Researcher: The starting design is a 73-residue minibinder against an SRPBCC domain-containing protein from Micrococcaceae.

Starting design: KKLSKETVKKFIKALRDLPPPGPTGKFLISKVDPDSDDAFEALKRLLEFMARANPDKKEKFEKLRKELVEAAR

Target: MREAHGSTQLHEGKSRIVITRSVAVSPQRLWETFTDATALAGWIGVLRTDEATGTRTFAMLEGGAESDPEELDVTRCRAPHELEYTTTSKYGGWGMGLVIRPAAGGCELEFHQVLGDADDPRNMGPGWEYYMQRAIAHALGEDPDEVAWDEFYPALADAYAAAPGQP

Predicted starting complex, target first:
């Protein structure tokens, strides 16, 4: 049975999903896995930059199909260690971030997503664990498509409901 | 077209309860805000994406899309 690598946490009055992983690749390799458009397409989706405006959009991939694109705004970037960003459409958006720290044997990854009122951590937590595992597989030169959704949901949902809305 | 918040929540629940849902579809349903004036379009586009991404379940997603359109008339 897969155990959770994260939880729902309260941070400055807001709930967030936080996931931590030890990864046996360099900080730079993991940074590229999260920031390079070719790498992203291998495990989560398509990052496009409009050359005329510099506007970035992101669409998720499944079954060869793209979701509706959302505008992606980088709000903090200190390569290869810190990235904060938002995705926004007229239907809403998400705030996310990651920190990559050097560690013995590779690096430590910490990922978070800020939860809004409509976000269900019992779905979001396992969903991000699934995608983090796909990212790690890509970084290790393994096949992200070998990562099985059924190992994450609903199996990990209760781990993320354990601290909803803590004061 | 606009839907009541309660109707949007019913469709969100229906999408989450479709077994087995695709991982991207289940993940993206969390972006739909029931209080948004654009919730109908968000759900419609999501259902269209899910049908394209899951050809083996296309009829289930198209049925839900038709129900959504009818609920919004």
């Amino acid at each position: 049975m897969r155990e959770a690598h994260g939880s729902t946490q309260l941070h400055e009055g807001k709930s967030r999903i936080v996931i931590t992983r030890s990864v046996a690749v360099s900080p730079q390799r993991l940074w590229e896995t999260f920031t390079d458009a070719t790498a992203l397409a291998g495990w989560i989706g398509v990052l496009r930059t409009d050359e005329a405006t510099g506007t970035r959009t992101f669409a998720m991939l499944e079954g060869g199909a793209e979701s509706d694109p959302e505008e992606l705004d980088v709000t903090r970037c200190r390569a290869p260690h810190e990235l904060e960003y938002t995705t926004t459409s007229k239907y809403g958006g998400w705030g996310m971030g990651l920190v990559i720290r050097p560690a013995a044997g590779g690096c430590e990854l910490e990922f978070h997503q800020v939860l809004g009122d409509a976000d269900d951590p019992r779905n979001m937590g396992p969903g991000w664990e699934y995608y983090m595992q796909r990212a790690i597989a890509h970084a290790l030169g393994e096949d992200p498509d070998e990562v099985a959704w059924d190992e994450f949901y609903p199996a990990l949902a209760d781990a993320y409901a354990a601290a909803p809305g803590q004061p | 077209k606009k839907l009541s918040k309660e109707t949007v929540k019913k469709f969100i629940k229906a999408l989450r309860d479709l077994p087995p849902p695709g991982p991207t579809g289940k993940f993206l349903i969390s972006k739909v805000d029931p209080d948004s004036d654009d919730a109908f379009e968000a759900l419609k586009r999501l259902l269209e994406f899910m049908a394209r991404a899951n050809p083996d379940k296309k009829e289930k997603f198209e049925k839900l899309r038709k129900e959504l359109v009818e609920a919004a008339r």

How does the binder sit?

Modeller: Every structure here is computed, and each outcome is judged by a prediction model's score for the interface, with no lab measurement. In binder helix 2, Phe27 sits among target Met60, Trp94, Met124, Gly127, Trp128 and Tyr131, Thr24 hydrogen-bonds to target Glu62 and Tyr131, and Lys31 pairs with target Glu70. In helix 3, Asp38, Glu41 and Ala42 gather around target Tyr91, Arg45 forms a salt bridge with target Asp68, and Phe49 lies along the target loop from Ala65 to Ser67.

Researcher: What does G25N do in helix 2?

Modeller: The prediction is essentially unchanged, so the parent sequence stays. Glycine and asparagine both merely graze target Glu62.

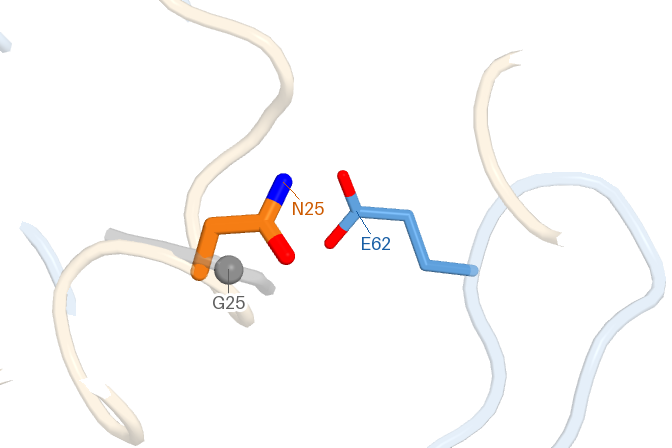
G25N beside target Glu62, with the old side chain gray, the new one orange and target residues blue. The close-ups each come from a single predicted structure, whose polar contacts are dashed; the description keeps to bonds found in a majority of the models.

Researcher: And E41D, in helix 3?

Modeller: It comes out about level and is not kept. The shorter acid still rests on target Tyr91 and adds a salt bridge to target Lys90, with no evident benefit.

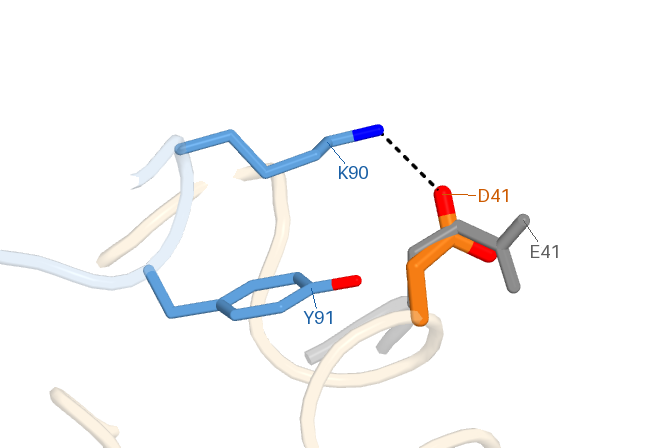
E41D with target Lys90 and Tyr91.

Researcher: What about F27A/D38E/R45P?

Modeller: This design is far inferior by the score, with no reliable placement on the target. It removes the binder's Phe27 ring and the arginine that pairs with target Asp68, and puts proline in a helix. Any of these could hurt, and D38E cannot be judged separately.

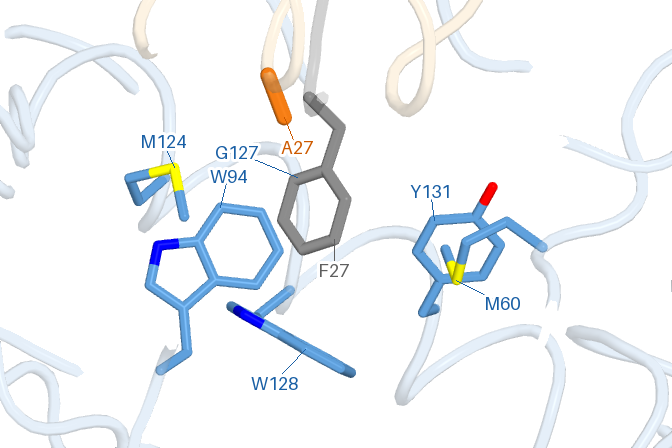
F27A with target Met60, Trp94, Met124, Gly127, Trp128 and Tyr131.

Researcher: How does A53I fare?

Modeller: It is predicted to bind more weakly. In helix 3, alanine fits against target Glu62, whereas isoleucine only skims Glu62 and Ala65, suggesting that a branched side chain sits poorly against this loop.

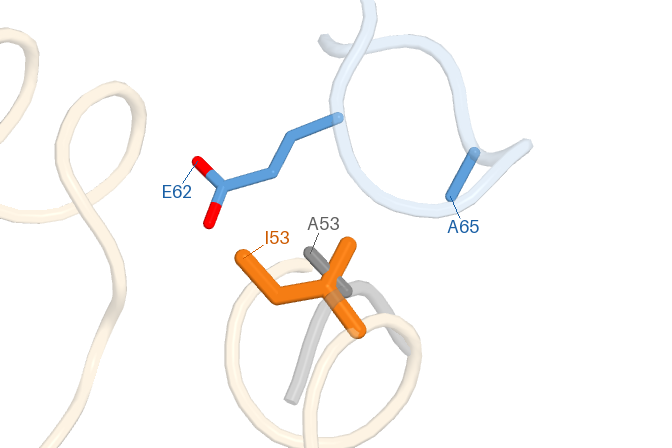
A53I with target Glu62 and Ala65.

Researcher: What happens with R16L, in helix 1?

Modeller: It comes out ahead in the prediction and enters the parent sequence. Arginine brushes target Ala118, Asp120 and Asn123, and leucine brushes Asn123 and Tyr153. Elsewhere, binder Phe27 trades target Met124 for Trp149, binder Lys26 leaves Trp149, and binder Ser30 reaches target Trp94. Leucine's own contacts explain little, so the gain may come from helix 2 settling differently.

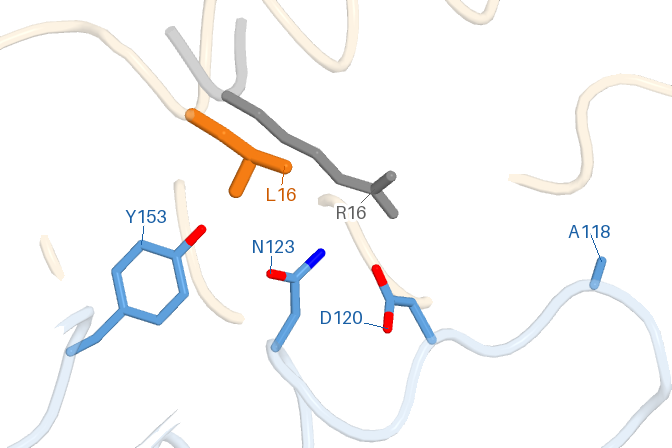
R16L with target Ala118, Asp120, Asn123 and Tyr153.

Researcher: And R45A/F49N?

Modeller: The pair is computed to be strongly unfavorable, and the binding position becomes uncertain. Alanine cannot form the salt bridge to target Asp68, and asparagine lacks the ring that covers target Ala65 to Ser67. Either loss could be responsible.

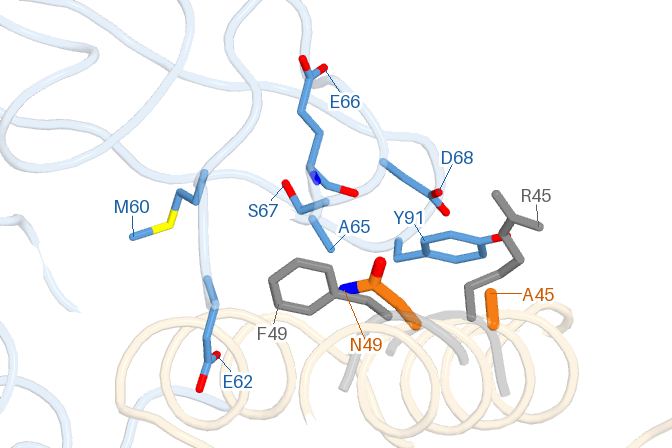
R45A/F49N with target Met60, Glu62, Ala65, Glu66, Ser67, Asp68 and Tyr91.

Researcher: What does F27Y do?

Modeller: It is predicted to bind much more weakly. Tyrosine keeps target Met60 and Trp94 and picks up Met124, but loses Gly127, Trp128, Tyr131 and Trp149. Binder Leu28 and Lys31 also lose packing, although Pro23 and Lys26 gain contacts. The largely hydrophobic pocket probably accommodates the added hydroxyl poorly, displacing the ring.

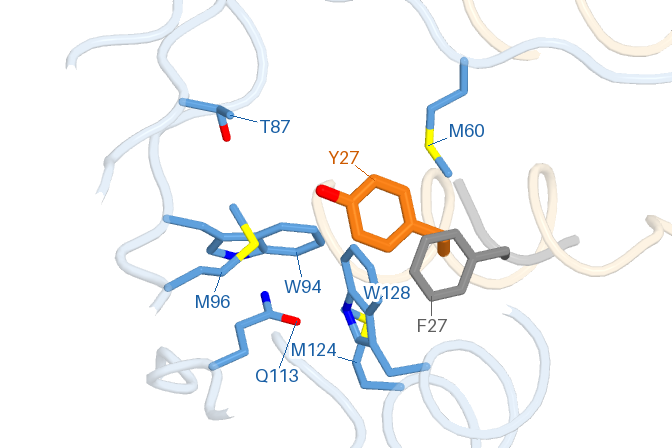
F27Y with target Met60, Thr87, Trp94, Met96, Gln113, Met124 and Trp128.

Researcher: How about F27W/F49V/A53Y?

Modeller: That design falls far behind in the prediction and has no dependable pose. Tryptophan may crowd the pocket, valine may cover too little of the target loop, and tyrosine may be too large beside target Glu62, but their effects cannot be separated.

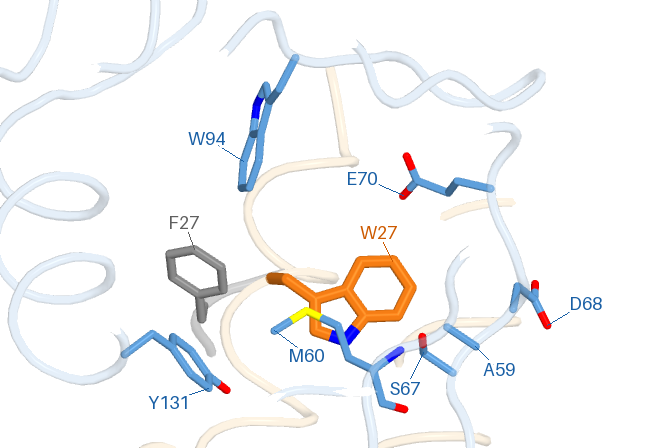
F27W laid onto the earlier design's pose, with target Ala59, Met60, Ser67, Asp68, Glu70, Trp94 and Tyr131.

Researcher: And D38N/A53I?

Modeller: By the score it is far inferior, and it cannot be placed with confidence. In the parent sequence, these positions touch target Tyr91 and Glu62, respectively. A53I is unfavorable alone in the starting design and likely contributes, while the share of D38N is unclear.

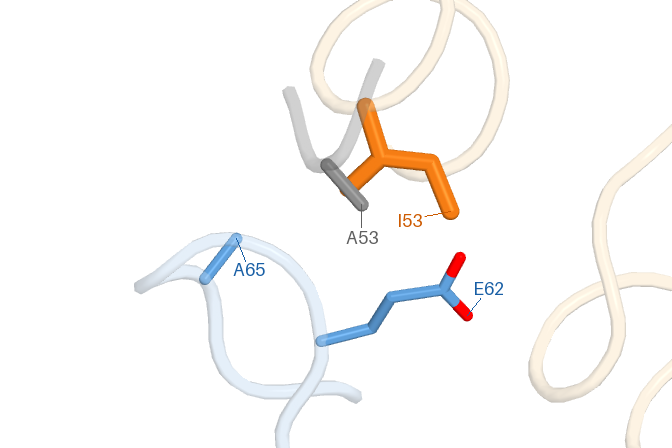
A53I with target Glu62 and Ala65.

Researcher: What about D38F?

Modeller: It is predicted to bind more tightly and is carried forward. Aspartate contacts only target Tyr91, while phenylalanine lies against both Lys90 and Tyr91, and binder Glu41 gains a salt bridge to that lysine. A ring plausibly suits the surface offered by a tyrosine and a lysine's hydrocarbon stem.

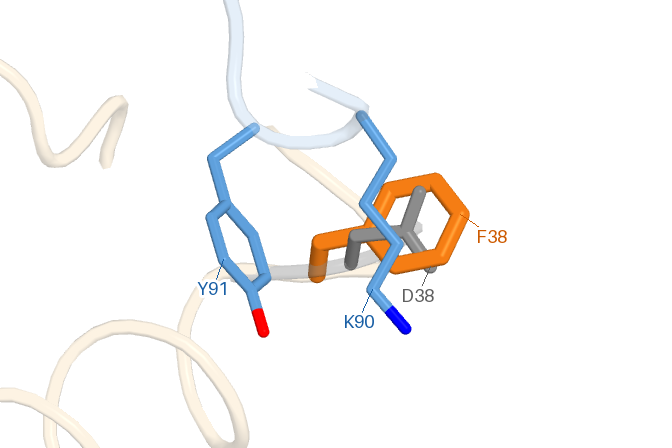
D38F with target Lys90 and Tyr91.

Researcher: What does K44A do in helix 3?

Modeller: It is computed to be unfavorable. Neither residue has a lasting contact with the target, so the interface contacts do not explain the result.

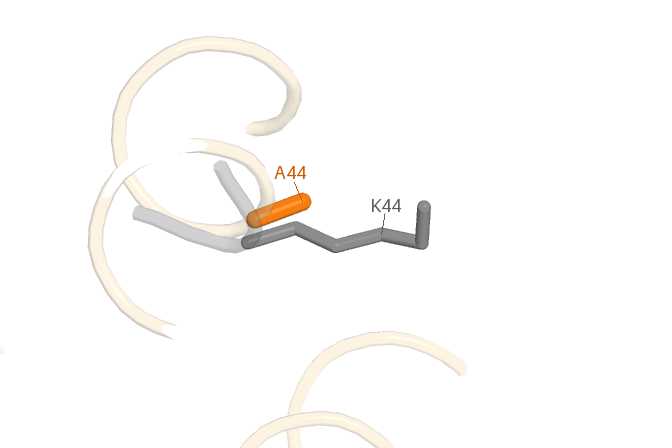
K44A, with no target residue near enough to draw.

Researcher: How does I12K/G22S/S30N fare?

Modeller: It is superior by the score and becomes the parent sequence. In a binder loop, Ser22 hydrogen-bonds to target Glu62, which glycine only grazes, and the binder's Gly25 backbone bonds to it too, although Pro23 loses its contact there. In helix 2, Asn30 keeps target Trp94 and adds Met124. Position 12, in helix 1, makes no persistent target contact either way. The new hydrogen bonds may help, but no substitution is isolated.

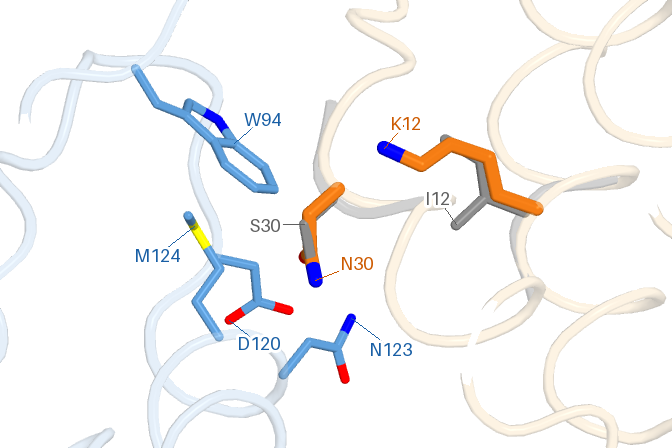
I12K/S30N with target Trp94, Asp120, Asn123 and Met124.

Researcher: And D33V/R52E?

Modeller: The score hardly moves, and the parent sequence stands. In a binder loop, Val33 has less contact with target Ala118 than aspartate does. In helix 3, Glu52 rests on target Ala65, giving up arginine's hydrogen bond to the target Glu66 backbone. Target Glu62 gains packing from binder Phe49 but loses its bond to Gly25, so the changes may offset each other.

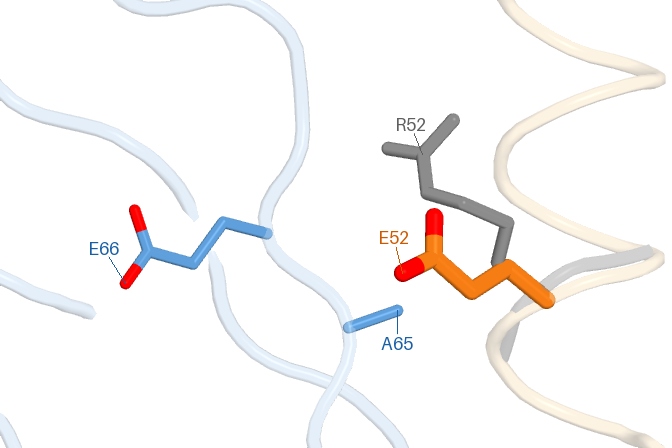
R52E with target Ala65 and Glu66.

Researcher: What happens with L28V/A42I/F49M?

Modeller: It comes out far behind in the prediction, with no trustworthy pose. Binder Leu28 normally meets target Met60, Ala42 meets target Tyr91, and Phe49 covers the target loop. All the replacements are hydrophobic, so shape probably matters at one or more of these sites.

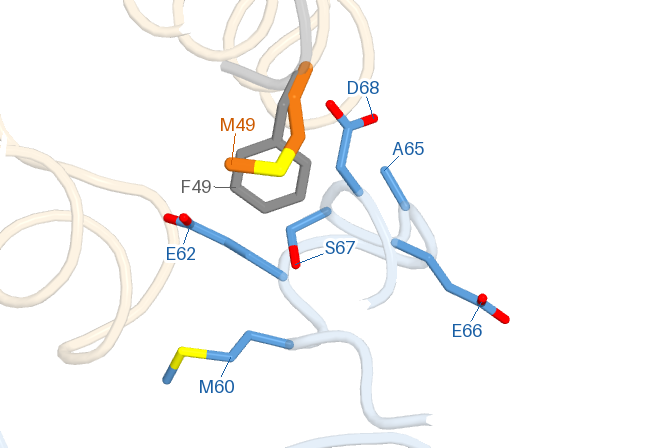
F49M laid onto the earlier design's pose, with target Met60, Glu62, Ala65, Glu66, Ser67 and Asp68.

Researcher: What about T24A/F27L?

Modeller: This pair is computed to be favorable, and both are kept. Binder Ala24 lacks threonine's hydroxyl but still sits against target Met60 and Glu62, with backbone hydrogen bonds to Glu62 and Tyr131. Binder Leu27 keeps target Gly127, Trp128 and Tyr131 and gains Met124, while giving up Met60, Trp94 and Trp149. Nearby, binder Pro21 reaches target Trp149, Pro23 reaches target Tyr131, Asn30 moves from target Trp94 to Asp119, and Gly25 loses its bond to target Glu62. The smaller side chains may let helix 2 seat better, though neither can be credited alone.

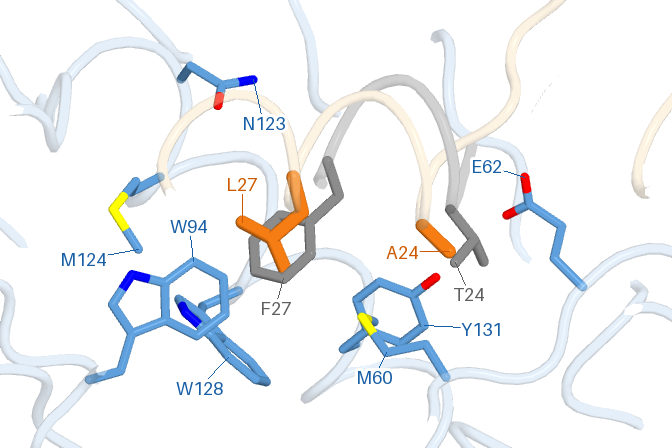
T24A/F27L with target Met60, Glu62, Trp94, Asn123, Met124, Trp128 and Tyr131.

Researcher: And N30D?

Modeller: Weaker binding is predicted. Aspartate retains asparagine's hydrogen bonds to target Asn123 and the Asp120 backbone, but places a negative charge beside target Asp119. Repulsion is the likely cause, although binder Asp33 also loses touch with target Ala118.

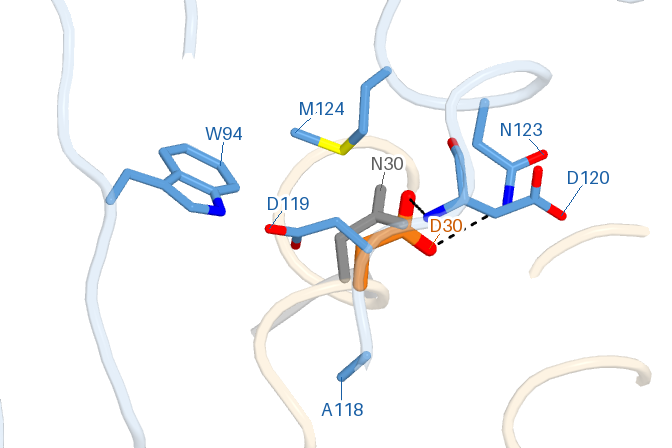
N30D with target Trp94, Ala118, Asp119, Asp120, Asn123 and Met124.

Researcher: How does P23R/F38W/A53G fare?

Modeller: It is inferior by the score and is not kept. Binder Arg23 adds hydrogen bonds to target Glu62 and Tyr130 but loses proline's contact with Tyr131. Binder Trp38 touches the same residues as phenylalanine, and Gly53 only skims the target loop where alanine rests on Glu62. Lost packing may outweigh the new bonds, but no single cause is established.

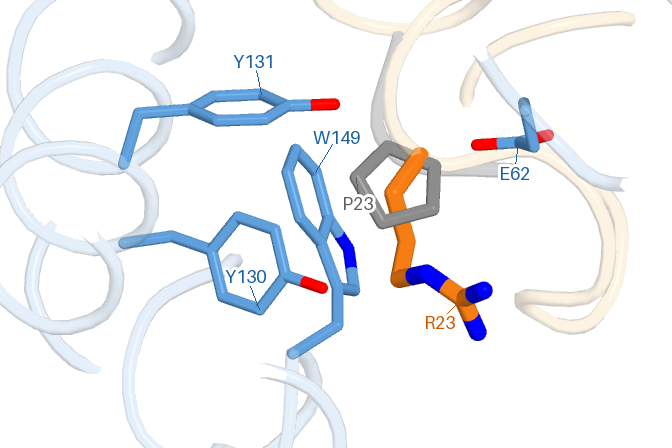
P23R with target Glu62, Tyr130, Tyr131 and Trp149.

Researcher: Which design is best overall?

Modeller: The one carrying I12K/R16L/G22S/T24A/F27L/S30N/D38F. It is far superior to the start by the score, and its interface is predicted with confidence.

Final design: KKLSKETVKKFKKALLDLPPPSPAGKLLINKVDPDSDFAFEALKRLLEFMARANPDKKEKFEKLRKELVEAAR

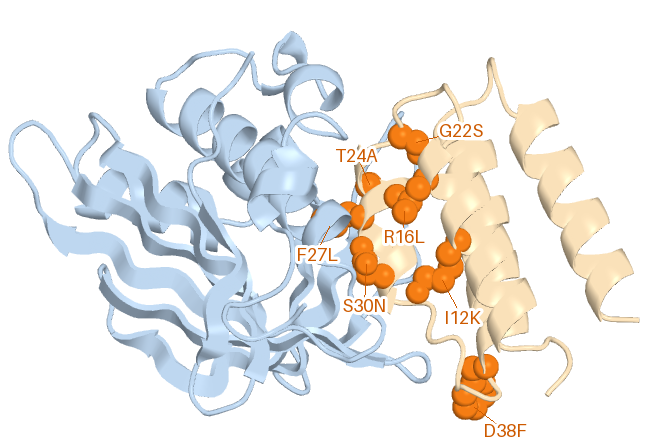
The whole final complex, with the target pale blue, the binder pale orange and side chains that differ from the start as orange spheres.

Researcher: What does this target want from a binder?

Modeller: On helix 2, the predictions favor a nonpolar residue at 27 against target Met124, Gly127, Trp128 and Tyr131, best as leucine together with Ala24. Around it, binder Pro21 and Pro23 cover target aromatics, Leu28 meets target Met60 and Trp94, and Lys31 pairs with target Glu70. The best design also offers neutral hydrogen-bonding groups to acidic surfaces, with Ser22 at target Glu62 and Asn30 beside target Asp119 and Asp120.

On helix 3, they favor phenylalanine at 38 against target Lys90 and Tyr91, and alanine at 53 against target Glu62. Binder Arg45 and Phe49 appear worth keeping for target Asp68 and its loop, though that evidence comes only from combined substitutions. Binder Leu16 and Lys44 are favored despite little or no direct contact. The predictions disfavor tyrosine at 27, a negative charge at 30 and isoleucine at 53.